# Mutations in a 68-residue minibinder against a DUF2383 domain-containing protein from *Clostridium*

Target, DUF2383 domain-containing protein: MDKKYIVNSLNELLQGIYIDINIFEDYIKHSKNEDVISQISKVRNDYQKHAYRICNIITDLGGNPIEIDNCVDINSYINIDATVIEKELLKKTCEAANNVLNLGCKLISDPNFINRESYTTINLMNKDYQKHINHIERYELYSSSFK

Starting minibinder: SKKEKELQEAKSKLKAIVDKAFVEQTVSSAEYDEAQKLMAQVQKLAPDDEKIQFALGIIQEMLDDYLQ

In silico complex, binder last:
């Protein structure tokens, strides 16, 4: 088992999660739809829980988890558009969540990524991310069709 | 028209159940049964409205997921 490779891979995933948390907080500040704010806040909270579990795995492997303040280029995400309309905010939130989901799926499929606790955590994370993405997308479809 | 008023009233009641279920990510058996009755009423009052029929399909999927 290559602990250094696993720690580096988990920190890459953790960086993606922290970037998404910051994007979701920015969208919460700018959204005018309280139902969307409520659901994005739940997703952000779940992402924080997954980040905590990944930090614990990294620490247990003898690694050093990155900190959210070390997620560089956060300004490039924040600076893209502060006046995005509600529908575009929801779309960008789903795109952000999909980026982490893709990283998680890539790690689970990597034959060199061998760690049982990481598989369990990432599988739970992937299910939660997919559930939240579907949950938000279906509500948007319903809401726009059922005026 | 009277039919249009009945449709809007049924839609409003159904929307209240669905929006609450979305926020809570759960629906009670009683709310689920009431929503089924309201969906049938909306379908009957607006059978040719393709947007409403599409939305009823989405609502059914959401409520089924939230019941489980």
């Amino acid at each position: 088992m290559d602990k250094k490779y696993i720690v580096n891979s988990l920190n890459e995933l953790l960086q993606g999660i922290y970037i998404d948390i910051n994007i979701f907080e920015d969208y919460i500040k700018h959204s005018k739809n309280e139902d969307v704010i409520s659901q994005i806040s739940k997703v952000r909270n779940d992402y924080q829980k997954h980040a905590y579990r990944i930090c614990n795995i990294i620490t247990d492997l003898g690694g050093n988890p990155i900190e959210i303040d070390n997620c560089v280029d956060i300004n490039s995400y924040i600076n893209i558009d502060a006046t995005v309309i509600e529908k575009e905010l929801l779309k960008k939130t789903c795109e952000a969540a999909n980026n982490v989901l893709n990283l998680g799926c890539k790690l689970i499929s990597d034959p060199n990524f061998i760690n049982r606790e990481s598989y369990t955590t990432i599988n739970l994370m992937n299910k939660d991310y997919q559930k939240h993405i579907n949950h938000i997308e279906r509500y948007e479809l319903y809401s726009s069709s059922f005026k | 028209s009277k039919k249009e008023k009945e449709l809007q009233e049924a839609k409003s009641k159904l929307k209240a159940i669905v929006d609450k279920a979305f926020v809570e990510q759960t629906v009670s058996s009683a709310e689920y049964d009431e929503a089924q009755k309201l969906m049938a009423q909306v379908q009957k009052l607006a059978p040719d409205d393709e947007k409403i029929q599409f939305a009823l399909g989405i609502i059914q999927e959401m409520l089924d997921d939230y019941l489980q």

Structures and changes in binding alike are computed here; none has been measured.

## Phe22 and the facing side of helix 3

Trial 1 combines F22Y/L56R/M62Q in the template, the best design so far, which here is the starting design. Phe22, on the binder's helix 1, packs on the target's Asp35, Gln39, His135 and Tyr139, and its backbone hydrogen-bonds to Gln39 and His135. On the binder's helix 3, Leu56 only grazes target Phe146, while Met62 packs on target Arg138, Tyr139 and Tyr142. In our computational screen, F22Y/L56R/M62Q is predicted to weaken binding greatly, and the template is kept. The model finds no reliable placement for the variant, so its contacts cannot be read. All three mutations add polarity or charge, which may suit these largely nonpolar contacts poorly.

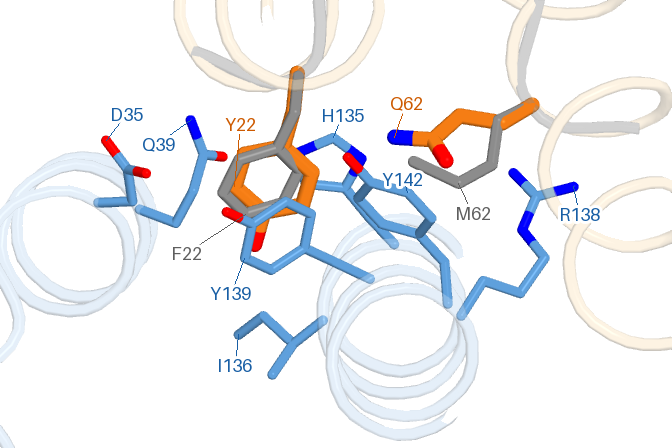
Close-up of F22Y and M62Q, with old side chains gray, new ones orange and target residues blue, including Phe22's neighbors Gln39, His135 and Tyr139; the variant is laid onto the earlier design's pose. Each close-up shows one of several predicted models, with close polar atoms joined by dashes; the description keeps to bonds found in a majority of the models.

Trial 2 tests F22L/K51L/Y66R. Phe22 has the contacts just described. Lys51, on helix 3, has only a marginal contact with target Ser145, and Tyr66, near the end of that helix, packs on target His135 and hydrogen-bonds to it. With F22L/K51L/Y66R in place, the target is predicted to be engaged far less well than by the template, which stays as it was. Again the variant has no dependable modelled pose. Leucine is smaller than phenylalanine and has no aromatic ring, a plausible handicap at position 22, but the trial does not separate it from the other two mutations.

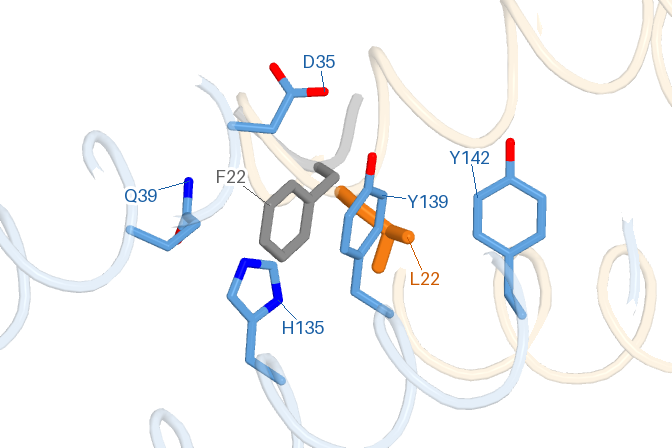
Close-up of F22L beside target residues Asp35, Gln39, His135, Tyr139 and Tyr142, with the variant laid onto the earlier design's pose.

## The loop after helix 1, and helix 3

Trial 3 makes Q25G/F54M/I59Y/E61D. Gln25, in the loop after helix 1, hydrogen-bonds to target Gln39 and packs on His135. The other three residues lie on helix 3: Ile59 packs on target Tyr142, Phe54 lightly touches Leu141 and Ser145, and Glu61 lightly touches Arg138. It would seem that Q25G/F54M/I59Y/E61D leaves predicted affinity for the target far lower, so the template does not change. The variant's position on the target is uncertain in the model. Glycine has no side chain with which to replace Gln25's contacts, which may be part of the loss.

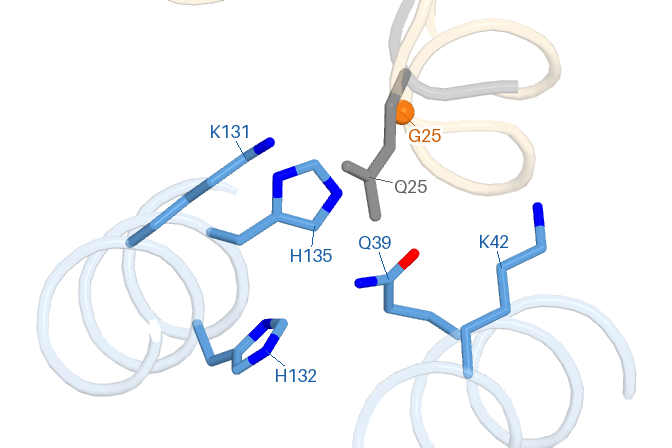
Close-up of Q25G with target residues Gln39, Lys42, Lys131, His132 and His135.

## Helix 1, from position 14 to the loop

Trial 4 pairs K15E/V23A on helix 1. Lys15 barely reaches target Tyr142 and Phe146; Val23 hydrogen-bonds through its backbone to target Gln39 and Lys42. In our computational screen, K15E/V23A is predicted to strengthen binding, and both mutations are carried into the new template. Glu15 now packs on target Phe146 and Lys147. Ala23 packs on Asp35 and keeps the backbone bond to Lys42, though not the one to Gln39. Elsewhere, binder Asp19 gains a salt bridge with Lys147. A negative residue near the positive Lys147 is a likely advantage, although the share owed to V23A is unknown.

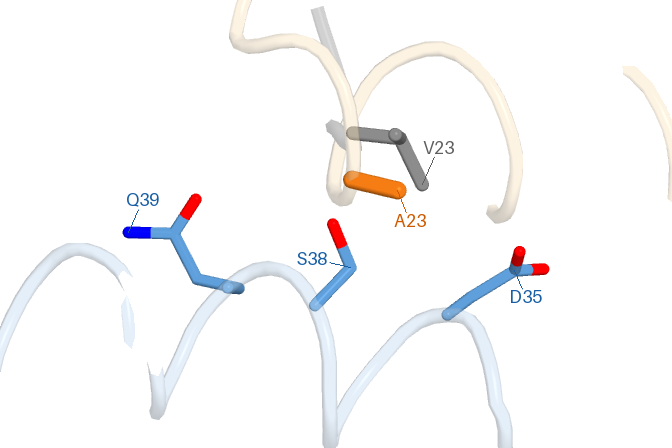
Close-up of V23A with target residues Asp35, Ser38 and Gln39.

Trial 5 introduces L14K/E15H/Q25E/K51A. Leu14 packs on target Phe146, Glu15 on Phe146 and Lys147. Gln25 bonds to Gln39 and packs on both Gln39 and His135, while Lys51 has just a slight contact with Ser145. With L14K/E15H/Q25E/K51A in place, the target is predicted to be engaged far less well than by the template, which remains in use. No trustworthy pose emerges. Putting a charged lysine where leucine meets the aromatic Phe146 is one probable cost.

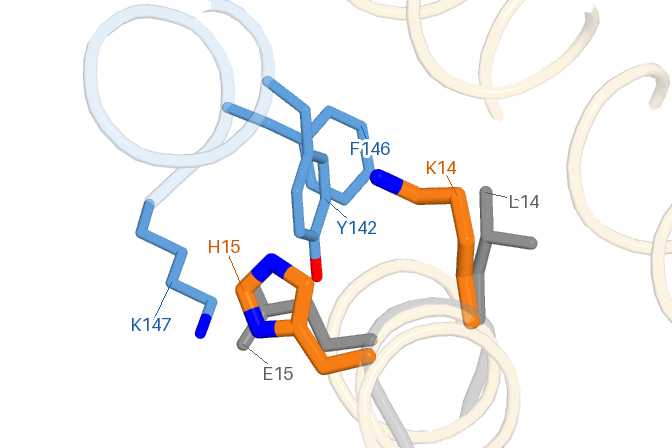
Close-up of L14K and E15H near target residues Tyr142, Phe146 and Lys147, with the variant laid onto the earlier design's pose.

## Helix 3 around Phe146, then helix 1 again

Trial 6 joins L56M/I59P on helix 3. Leu56 touches target Phe146 only weakly, and Ile59 packs on both Tyr142 and Phe146. It would seem that L56M/I59P leaves predicted affinity for the target lower, and the template stands. Met56 does pack on Phe146, but Pro59 retains only Phe146 and loses Tyr142. Binder Phe54 also loses Leu141, and Ile58 loses Arg138. Proline is poorly suited to the middle of a helix, which may explain the scattered losses.

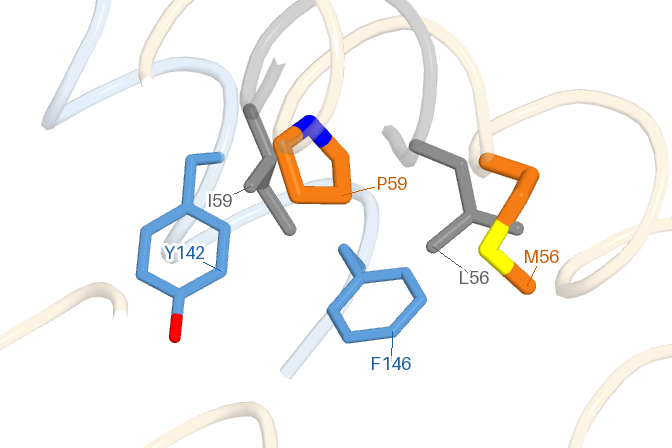
Close-up of L56M and I59P with target residues Tyr142 and Phe146.

Trial 7 puts L14Y/K20R/F22Y/E24Q into helix 1. Leu14 packs on target Phe146. Phe22 packs on Val36, Gln39, His135 and Tyr139, with a backbone hydrogen bond to His135. Glu24 is at the edge of contact with Lys42, and Lys20 has no lasting target contact. In our computational screen, L14Y/K20R/F22Y/E24Q is predicted to weaken binding greatly; the template is retained. The model cannot place this variant with confidence. Tyrosine's added hydroxyl may be unwelcome at position 22, as it may be in trial 1, though neither trial isolates F22Y.

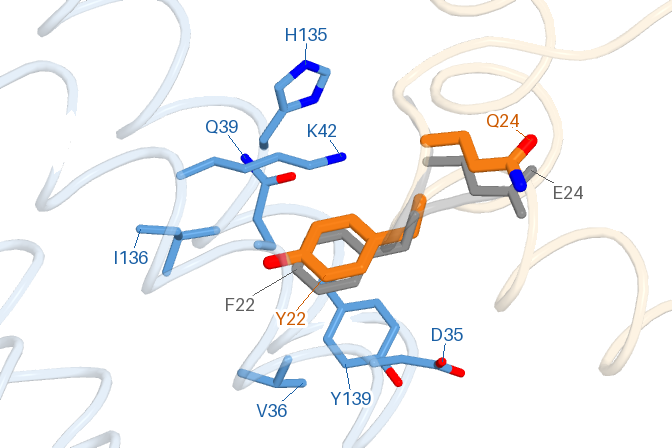
Close-up of F22Y and E24Q with target residues including Val36, Gln39, Lys42, His135 and Tyr139.

## The loop at position 25 and the surrounding helices

Trial 8 makes K5R/K20R/Q25E. Lys5 and Lys20, both on helix 1, hold no steady contact with the target; Gln25 hydrogen-bonds to Gln39 and packs on Gln39 and His135. With K5R/K20R/Q25E in place, the target is predicted to be engaged better than by the template, and all three mutations pass into the new one. Glu25 reproduces every contact of Gln25, Arg20 just reaches Asp35, and Arg5 still touches nothing steadily. Binder Asp19 gains a hydrogen bond to Asn33 and packing on Tyr139, while Phe54 loses Leu141 and Met62 loses Tyr139. These mixed changes do not clearly explain the gain.

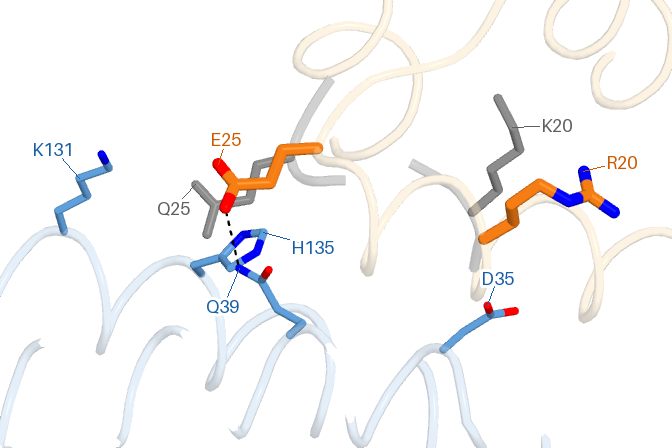
Close-up of K20R and Q25E with target residues Asp35, Gln39, Lys131 and His135.

Trial 9 combines D19E/A23W/V42L/I59F. Asp19 hydrogen-bonds to target Asn33, Tyr139 and Tyr142, packs on Tyr139 and forms a salt bridge with Lys147. Ala23 packs on Asp35 and bonds through its backbone to Lys42. Val42, on helix 2, packs on Phe146, and Ile59 on Tyr142 and Phe146. It would seem that D19E/A23W/V42L/I59F leaves predicted affinity for the target far lower, and the template is not replaced. The pose is unreliable. Tryptophan is far larger than alanine and may not fit at position 23, but any of the four could contribute.

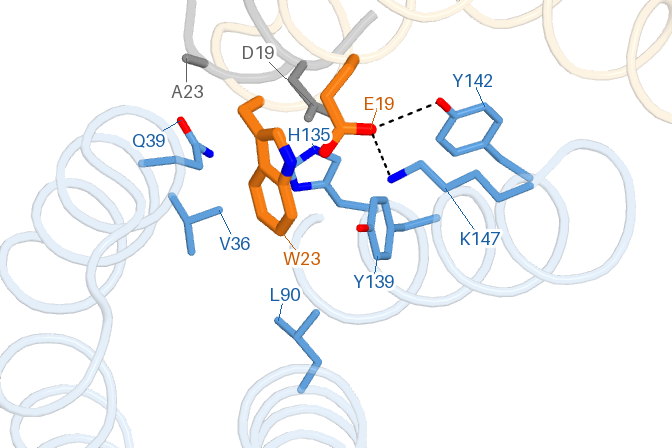
Close-up of D19E and A23W with target residues including Val36, Gln39, His135, Tyr139 and Lys147.

Trial 10 tests E25N/E61D. Glu25 hydrogen-bonds to target Gln39 and packs on it and His135; Glu61 makes slight contact with Arg138. In our computational screen, E25N/E61D is predicted to weaken binding, so the template is unchanged. Asn25 only skims Gln39 and His135 and has no hydrogen bond, while Asp61 still just touches Arg138. Binder Asp19 also loses its bond to Asn33. Asparagine's shorter side chain probably reaches these residues less well.

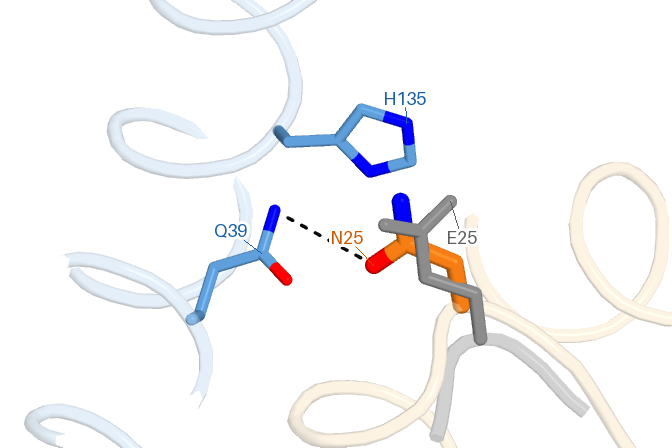
Close-up of E25N with target residues Gln39 and His135.

## Positions 14, 15 and 66

Trial 11 pairs E15K/Y66I. Glu15 packs on target Phe146 and Lys147, and Tyr66 hydrogen-bonds to His135. With E15K/Y66I in place, the target is predicted to be engaged less well than by the template, which is kept. Lys15 still packs on Phe146 but not on Lys147, and binder Asp19 loses its salt bridge with Lys147 and its bond to Asn33. Ile66 packs on His135 without the hydrogen bond. Like charges at binder position 15 and target Lys147 probably count against the pair.

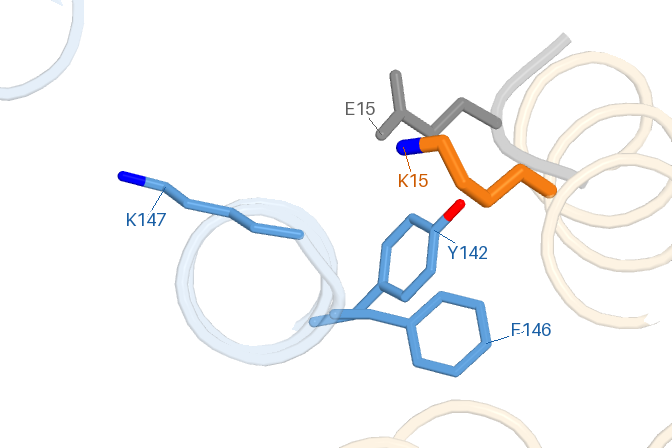
Close-up of E15K with target residues Tyr142, Phe146 and Lys147.

Trial 12 brings in L14Y/R20K/Y66F. Leu14 packs on target Phe146, Arg20 is barely within reach of Asp35, and Tyr66 hydrogen-bonds to His135. It would seem that L14Y/R20K/Y66F leaves predicted affinity for the target about where it was, and the template is not changed. Tyr14 packs on Tyr142 as well as Phe146; Phe66 packs on His135 but gives up the hydrogen bond; Lys20 has no steady contact. Binder Asp19 loses its bond to Asn33 and its packing on Tyr139. Aromatic packing at positions 14 and 66 may offset these losses.

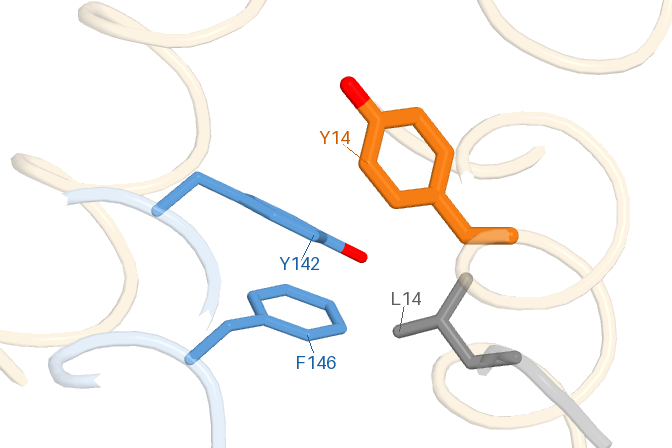
Close-up of L14Y with target residues Tyr142 and Phe146.

## Helix 1 and Arg138

Trial 13 makes L14K/F22L/E61K. Leu14 packs on target Phe146, Phe22 on Val36, Gln39, His135 and Tyr139, and Glu61 lies at the margin of contact with Arg138. In our computational screen, L14K/F22L/E61K is predicted to weaken binding greatly, leaving the template in place. The variant has no well-defined modelled pose. Lys61 would bring a positive charge near the positive Arg138, one possible penalty among three.

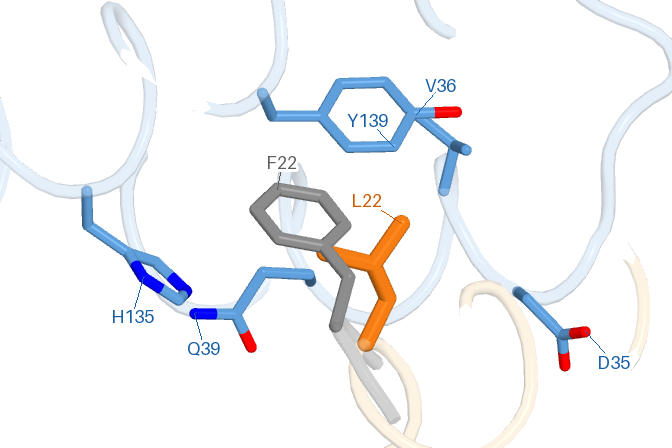
Close-up of F22L with target residues Asp35, Val36, Gln39, His135 and Tyr139, with the variant laid onto the earlier design's pose.

Trial 14 tests D19N/E61Q. Asp19 hydrogen-bonds to target Asn33, Tyr139 and Tyr142, packs on Tyr139 and forms a salt bridge with Lys147; Glu61 has a faint contact with Arg138. With D19N/E61Q in place, the target is predicted to be engaged less well than by the template, which stays. Asn19 keeps its contacts with both tyrosines but loses Asn33 and the salt bridge, and Gln61 touches Arg138 as lightly as before. Neutral asparagine cannot pair with Lys147's charge, a likely part of the loss.

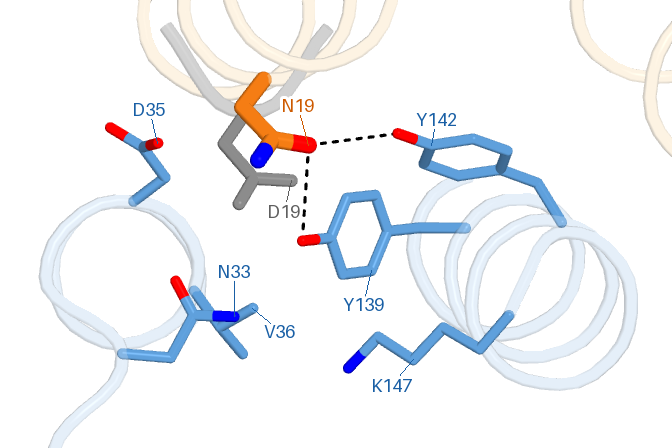
Close-up of D19N with target residues Asn33, Asp35, Val36, Tyr139, Tyr142 and Lys147.

Trial 15 joins E15S/F22R/E61M. Glu15 packs on target Phe146 and Lys147, Phe22 on Val36, Gln39, His135 and Tyr139, and Glu61 just meets Arg138. It would seem that E15S/F22R/E61M leaves predicted affinity for the target far lower, and the template holds. Arg22 gains a salt bridge with Asp35 and a hydrogen bond to Gln39, but packs only on Tyr139. Ser15 hydrogen-bonds to Tyr142, and Met61 packs on Arg138. The new polar contacts apparently do not make up for the lost aromatic packing of Phe22.

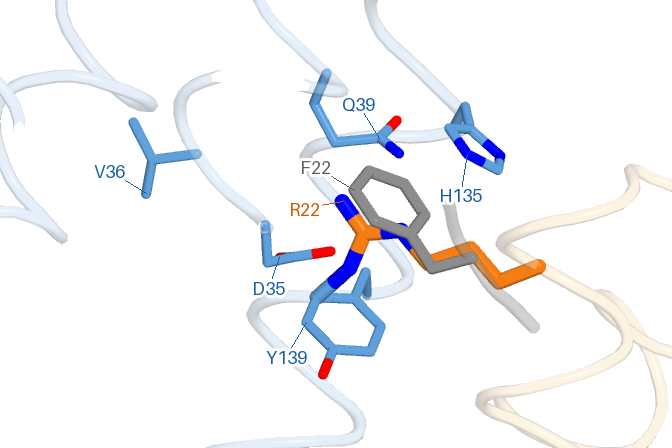
Close-up of F22R with target residues Asp35, Val36, Gln39, His135 and Tyr139.

Trial 16 combines V18I/A21G/I58K/D65E. On helix 1, Val18 packs on target Tyr142 and Ala21 has no steady contact. On helix 3, Ile58 packs on Arg138, Leu141 and Tyr142, and Asp65 forms a salt bridge with Arg138. In our computational screen, V18I/A21G/I58K/D65E is predicted to strengthen binding, and all four mutations enter the template. Ile18, Lys58 and Glu65 keep the contacts of the residues they replace. Binder Phe22 gains Ile136, Phe54 gains Leu141 and Glu61 packs on Arg138, while Asp19 loses its bond to Tyr142. The added packing may help, but no single mutation can be credited.

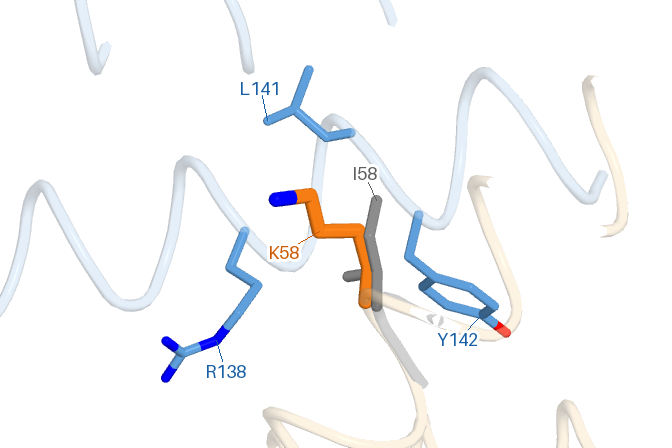
Close-up of I58K with target residues Arg138, Leu141 and Tyr142.

## The complete interface

The template after trial 16 is the best design overall, predicted to bind far better than the starting design. It carries K5R/K15E/V18I/K20R/A21G/V23A/Q25E/I58K/D65E.

Final minibinder: SKKERELQEAKSKLEAIIDRGFAEETVSSAEYDEAQKLMAQVQKLAPDDEKIQFALGKIQEMLDEYLQ

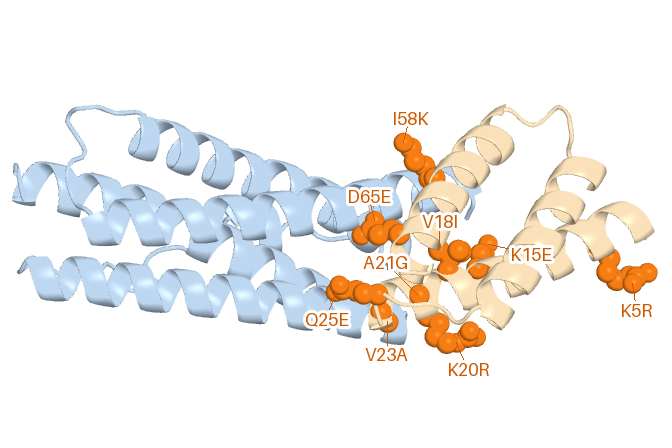
The whole final complex, with the target pale blue, the binder pale orange and the side chains that differ from the start shown as orange spheres.

## What this target wants from a binder

The predictions favor an aromatic, nonpolar side chain at binder position 22, set among target Val36, Gln39, His135, Ile136 and Tyr139. Tyrosine, leucine and arginine there all accompany large predicted losses, though always alongside other mutations. Position 14 favors a nonpolar or aromatic residue against Phe146: leucine serves, tyrosine appears tolerable in one combination, and lysine is best avoided.

Near Lys147, the predictions favor negative charge, with glutamate at position 15 and aspartate at 19. At position 25, a side chain long enough to hold Gln39 and His135 is favored; glutamate does this, while asparagine and glycine appear in weaker variants. Small alanine suits position 23, and tryptophan is a risk there.

On helix 3, isoleucine at 59 packs on Tyr142 and Phe146; tyrosine, phenylalanine and proline all appear in weaker variants. Position 66 seems to want an aromatic ring against His135, perhaps with or without a hydroxyl. Around Arg138, glutamate at 65 supplies a salt bridge and glutamate at 61 is worth keeping, whereas lysine at 61 is doubtful. Lysine at 58 is nevertheless accepted beside Arg138, so charge alone does not settle every position. Since every trial combines mutations, these preferences remain inferences to be tested one at a time.